# Substitutions in a minibinder against a bacterial polymerase nucleotidyl transferase domain-containing protein

Target sequence: MRKKSRAEPVTLEKESVKNLLRTLMPELRRIYRVRSLALFGSVVRGEARARSDIDLLVEFEDADFPVSLLEFISLRNFLSDKLGRRVDLVEKQTLRPTLRERILREAESI

Starting binder sequence: SKDELEKILIKILSELLGDKGEEAFEELKKQFERMENPEAGKKWVTRHLKEIFKKTGKLDDEEQDEYIKIFLEYFQ

The predicted pose of the binder on its target:
Amino acid sequence: MRKKSRAEPVTLEKESVKNLLRTLMPELRRIYRVRSLALFGSVVRGEARARSDIDLLVEFEDADFPVSLLEFISLRNFLSDKLGRRVDLVEKQTLRPTLRERILREAESI
Amino acid sequence: SKDELEKILIKILSELLGDKGEEAFEELKKQFERMENPEAGKKWVTRHLKEIFKKTGKLDDEEQDEYIKIFLEYFQ
Repeated sequence: MRKKSRAEPVTLEKESVKNLLRTLMPELRRIYRVRSLALFGSVVRGEARARSDIDLLVEFEDADFPVSLLEFISLRNFLSDKLGRRVDLVEKQTLRPTLRERILREAESI
Repeated sequence: SKDELEKILIKILSELLGDKGEEAFEELKKQFERMENPEAGKKWVTRHLKEIFKKTGKLDDEEQDEYIKIFLEYFQ
């Protein structure tokens, strides 16, 4: 059961999602150590359905300590709450090369 | 069984992370499936578990090693 703190769902259209994410980027950079964020998947392809995840590719700043699993989950939940939609967050640096290449071909930077 | 092992691993993470334990386990599963190969996935899981253990400060080195072995039985 989800907590009652989620924003109204963003329209599952890529420019709408990208615009909302752009407003969040300063906070993502400062608090969550995000270097870059990109949208991919069904939303980018114009194939999203009402229950589709918003697929996001993230790259973190280099730091003395890597981003922990807890920090990663916190970021995913923050994005999901702000977008009002389920988010599938994917870390660019850990992907198998073939999957990374596929995602990068369609990914659109925020 | 795999189901029983999964419950044990969720319990371990819940003792360390509280109500975030099951969510942490499910994220480990999801990310493991995306890894380059099982060996890379095991290293990735091991690294994140060590980071969790270090931040929570509840386990000595021997306990950490024992838990990592149990997790890696699940992540093949």

All structures and outcomes described here were computed rather than measured, and real binding may differ.

## E36->D

Binder loop residue E36 lay at the fringe of target R96 and P97. Shortening it to aspartate left predicted binding essentially unchanged. D36 grazed the target from T94 to P97, while binder E33 lost its backbone hydrogen bond to R96. The starting design remained the parent sequence.

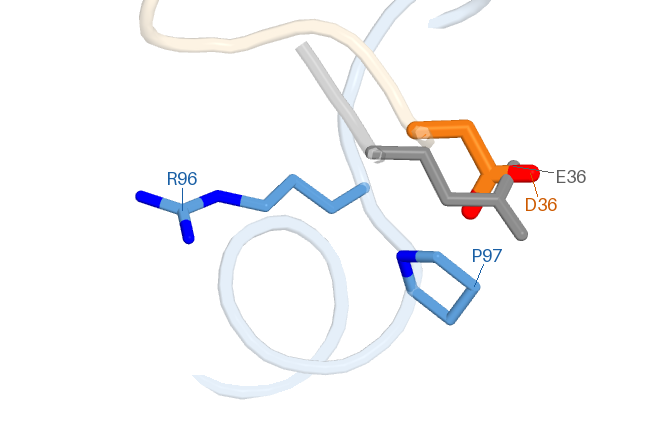
E36->D beside target R96 and P97, with the old side chain gray, the new one orange and the target's residues blue. The close-ups each come from a single predicted structure, whose polar contacts are dashed; the text follows the consensus of the predictions, so the two can differ.

## E23->Q

In binder helix 2, E23 rested against target I73, formed a salt bridge with R76 and hydrogen-bonded to N77. With glutamine here, predicted binding stayed about the same. Q23 kept the I73 and N77 contacts and met R76 with a hydrogen bond, suggesting that a neutral amide could stand in for the acid. Binder Q31 lost its hydrogen bond to target L89. The substitution was not retained.

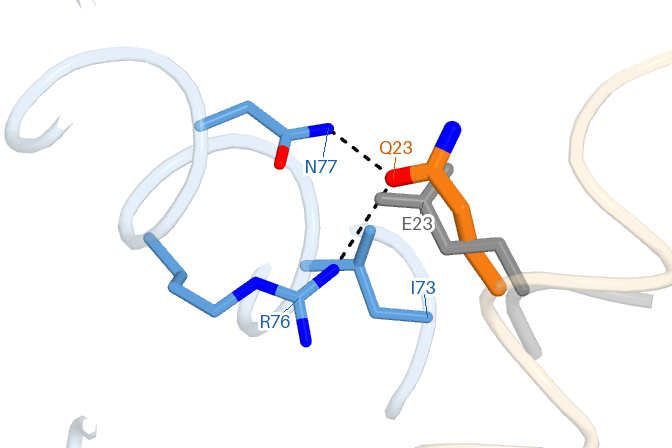
E23->Q with target I73, R76 and N77.

## Q31->M

Q31, also in binder helix 2, lay against target F72 and hydrogen-bonded to the backbone of L89. Methionine improved predicted binding. It gave up the hydrogen bond but contacted both L69 and F72, and its flexible, nonpolar chain probably suited this hydrophobic patch better than an amide. This design became the parent sequence.

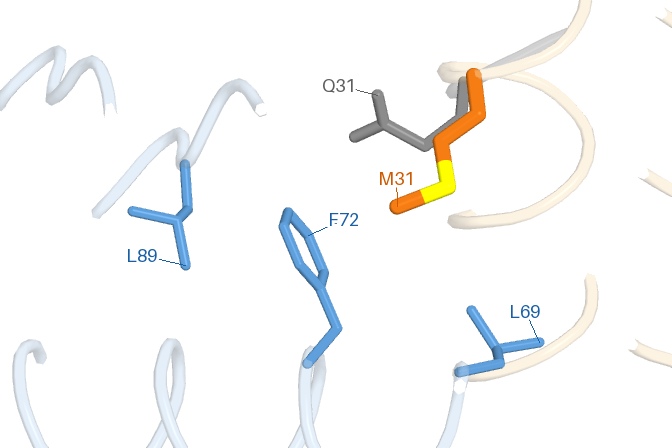
Q31->M with target L69, F72 and L89.

## L17->N

L17, in binder helix 1, made a hydrophobic contact with target L70. Predicted binding was greatly reduced by asparagine, and the design was discarded. The binder could not be placed reliably, so its new contacts were unknown. A polar amide may have been a poor partner for L70, or may have disturbed the binder's own packing.

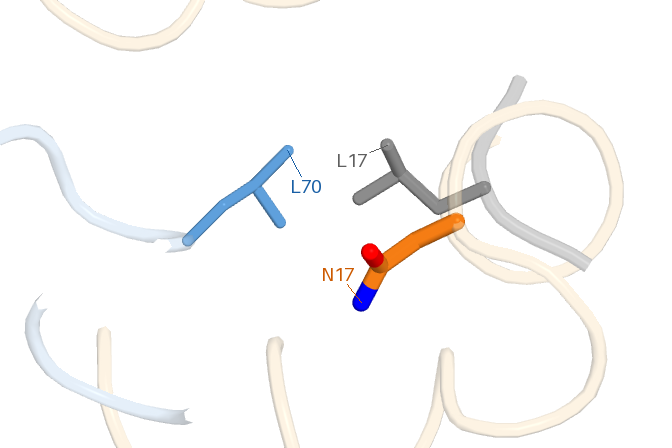
L17->N with target L70.

## E23->R

Arginine was next placed at binder position 23, where glutamate contacted target I73, R76 and N77. Predicted binding fell sharply, and the parent sequence was kept. No dependable arrangement of the complex emerged. Glutamate and glutamine could both accept a hydrogen bond from R76, whereas arginine would have confronted it with a positive charge, a likely source of repulsion.

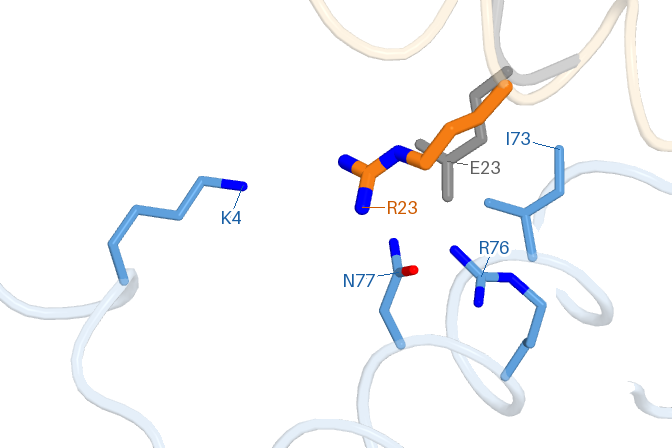
E23->R with target K4, I73, R76 and N77.

## K20->E + E27->D + R47->K

In binder helix 2, K20 brushed target N77, while E27 lay against L69, F72 and I73 and formed a salt bridge with R76. R47, in helix 3, contacted target P66. Together the three substitutions greatly reduced predicted binding and were dropped. The binder's position became uncertain. A shorter acid at position 27 may have struggled to reach its partners, but no single substitution could be blamed.

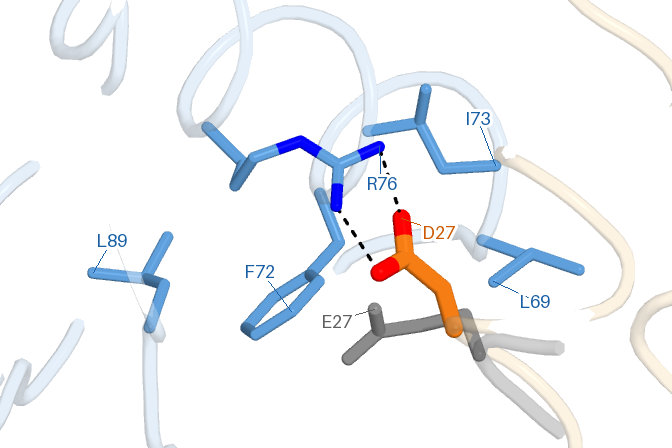
E27->D, one of three substitutions in this design, with target L69, F72, I73, R76 and L89.

## E23->Q alongside M31

Glutamine again replaced binder E23, the partner of target I73, R76 and N77, now in a parent sequence carrying M31. Predicted binding improved, and Q23 was carried forward. As before, it lay against I73 and hydrogen-bonded to R76 and N77. These contacts did not explain the different outcome, though the effect may have depended on the residue at position 31.

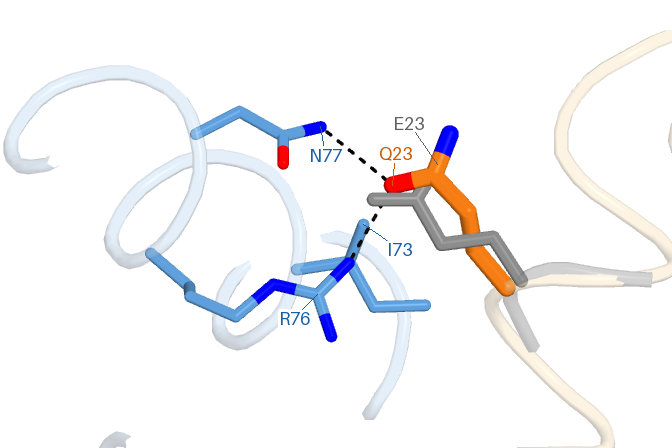
E23->Q with target I73, R76 and N77.

## K30->R

K30, in binder helix 2, formed a salt bridge with target D88 while sitting near the like-charged R76. Arginine preserved the charge, yet predicted binding was much reduced. R30 stayed near R76 without bridging to D88, and binder E33 lost its backbone hydrogen bond to target R96. The bulkier guanidinium group apparently kept the repulsion and forfeited the attraction. Lysine was retained.

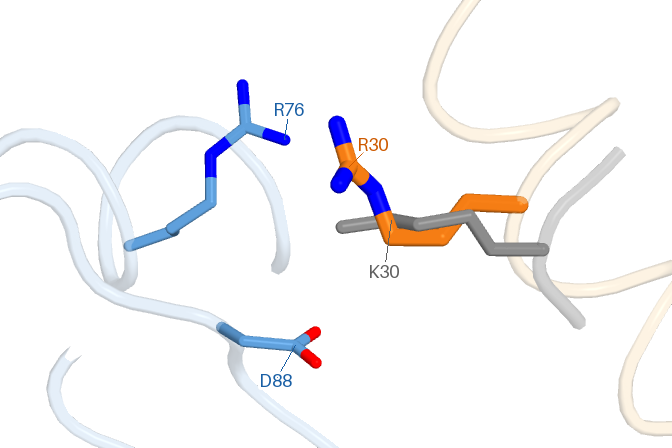
K30->R with target R76 and D88.

## L17->D

Aspartate was substituted for binder L17, the neighbor of target L70. The result was a large reduction in predicted binding, so leucine stayed. D17 still touched L70, and binder I52 gained contacts with L69 and L70. Since asparagine had fared similarly, the likely problem was a polar group where a nonpolar one was needed, which added contacts did not offset.

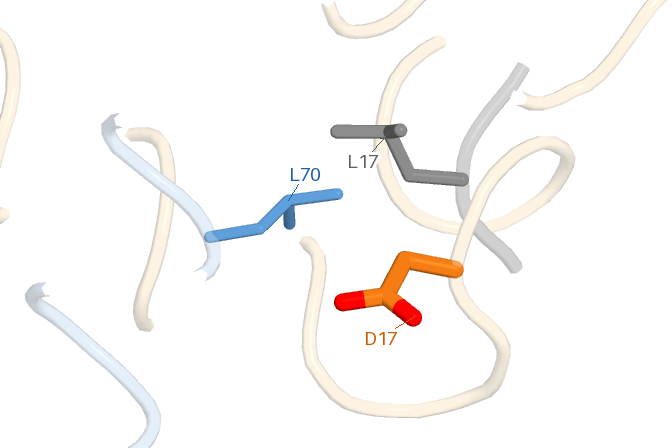
L17->D with target L70.

## E27->Y

Binder E27 lay against target L69, F72, I73 and R76, forming a salt bridge with the last. Tyrosine severely reduced predicted binding and was not adopted. The complex was too uncertain for contacts to be read. The substitution removed the charge that complemented R76, and the ring may also have been too bulky.

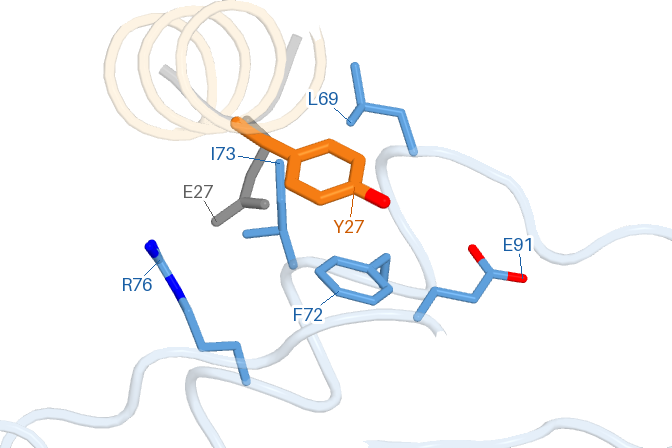
E27->Y with target L69, F72, I73, R76 and E91.

## W44->M

W44, in binder helix 3, made only glancing contact with target L69 and T94. With methionine, predicted binding was improved, giving a new parent sequence. M44 had no consistent contact with the target, and binder E27 lost touch with I73. The contacts offered no explanation, although a smaller side chain might have let the binder's helices settle more favorably.

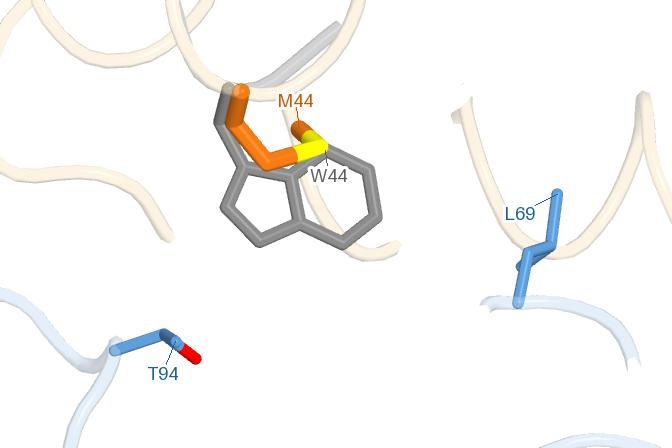
W44->M with target L69 and T94.

## E27->H

In this parent sequence, binder E27 contacted target L69 and F72 and still paired with R76. Histidine brought a steep reduction in predicted binding and was set aside. H27 touched L69 and F72 but made no salt bridge. Binder A24 gained contact with L69, while M31 lost both L69 and F72. As with tyrosine, a ring lacking negative charge seemed unable to replace glutamate.

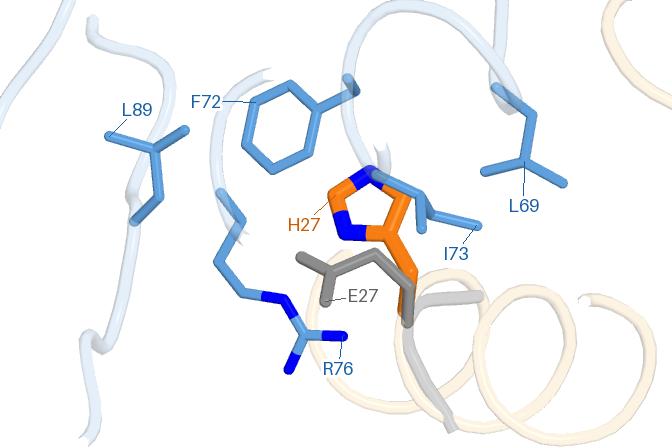
E27->H with target L69, F72, I73, R76 and L89.

## M31->W

Binder M31 lay against target L69 and F72. Enlarging it to tryptophan greatly reduced predicted binding, and methionine was kept. W31 touched F72 but not L69, although binder E27 regained target I73. Hydrophobicity alone seemed insufficient, perhaps because the rigid indole could not follow the surface as methionine did.

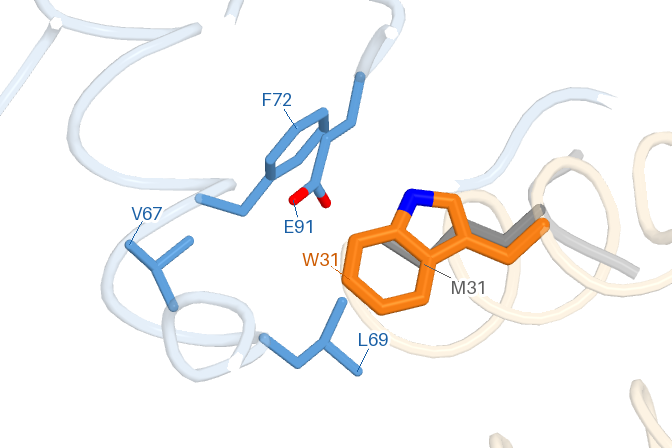
M31->W with target V67, L69, F72 and E91.

## E33->A

E33, in binder helix 2, hydrogen-bonded to target R96 through its backbone. Alanine made no appreciable difference to predicted binding and was not carried forward. The bond survived, and binder K55 gained contact with target L70. Because the interaction used the main chain, the glutamate side chain was probably dispensable.

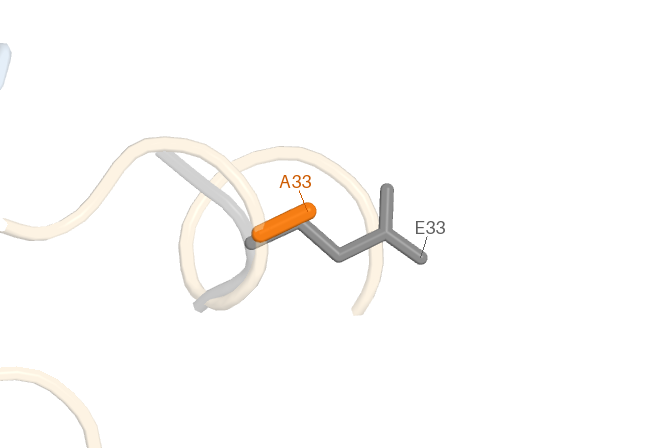
E33->A, with no target residue close enough to be drawn.

## G57->A

Binder loop residue G57 had no persistent contact with the target. Predicted binding was effectively unchanged by alanine, and the parent sequence stood. A57 also stayed clear of the target, which probably explained the tolerance. Binder E51 picked up a contact with target S68, to no evident benefit.

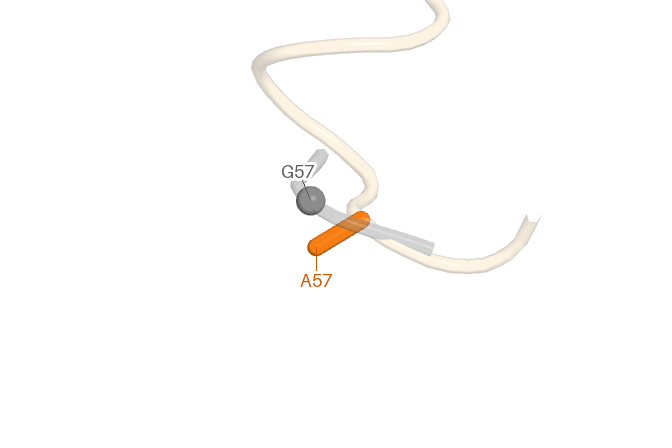
G57->A, with no target residue near enough to be shown.

## R47->F

Binder R47 rested on target P66. Exchanging it for phenylalanine left predicted binding at about the same level, so arginine remained. F47 also rested on P66, suggesting that this contact needed no positive charge and could be made by either a ring or arginine's long chain.

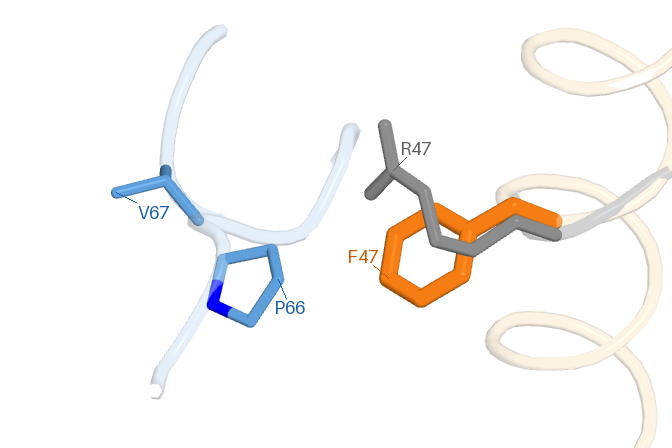
R47->F with target P66 and V67.

## E15->D + K20->L + D61->E

Binder E15, in helix 1, and D61, in helix 4, made no lasting target contact, while K20 by now lay against target L70. The combination improved predicted binding and became the parent sequence. D15 and E61 remained off the interface, L20 lightly touched L70 and I73, and binder E27 recovered its contact with I73. Leucine may have suited these nonpolar neighbors better than lysine, but its contribution was not isolated.

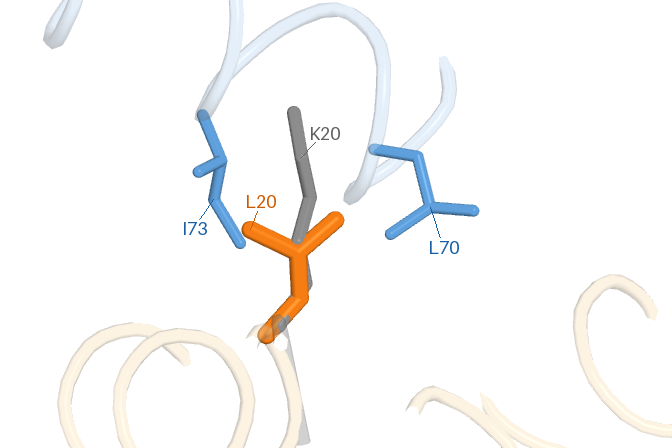
K20->L, one of three substitutions in this design, with target L70 and I73.

## M31->N

Asparagine replaced binder M31, which contacted target L69 and F72. Predicted binding was reduced, and the substitution was not kept. N31 lost F72 and only skimmed L69. Taken with glutamine and tryptophan, this suggested that the site preferred a side chain that was at once long, nonpolar and flexible.

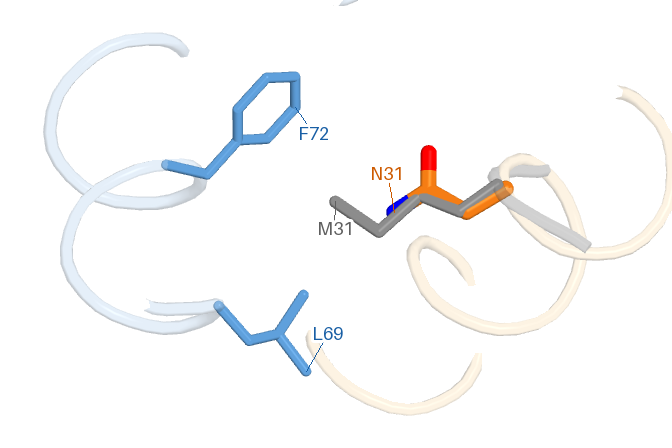
M31->N with target L69 and F72.

## The final design and the target's preferences

The best design carried E15->D + K20->L + E23->Q + Q31->M + W44->M + D61->E. Its predicted binding was greatly improved over the start, and its interface was modelled with confidence.

Final binder sequence: SKDELEKILIKILSDLLGDLGEQAFEELKKMFERMENPEAGKKMVTRHLKEIFKKTGKLDEEEQDEYIKIFLEYFQ

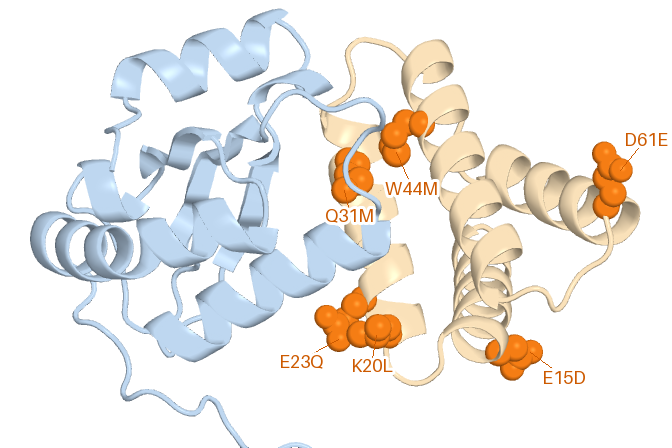
The whole final complex, with the target pale blue, the binder pale orange and side chains that differ from the start as orange spheres.

The predictions favored nonpolar cover for the target's helical patch of L69, L70, F72 and I73, supplied by leucine at binder position 17 and methionine at 31. Beside that patch, they favored glutamine at 23 for target R76 and N77, glutamate at 27 for R76, and lysine at 30 for D88.

Other contacts were never tested by substitution. Binder L28 met target L69, H48 met S68 and L69, and M35 met T94. Binder R34 paired with target D88, lay against V90, L95 and L99, and shared a backbone hydrogen bond with R96.

Binder positions 33, 36, 47 and 57 tolerated the replacements tried, and methionine was preferred to tryptophan at 44. The predictions disfavored small polar residues at 17, arginine at 23 or 30, rings at 27, and either an amide or a bulky indole at 31.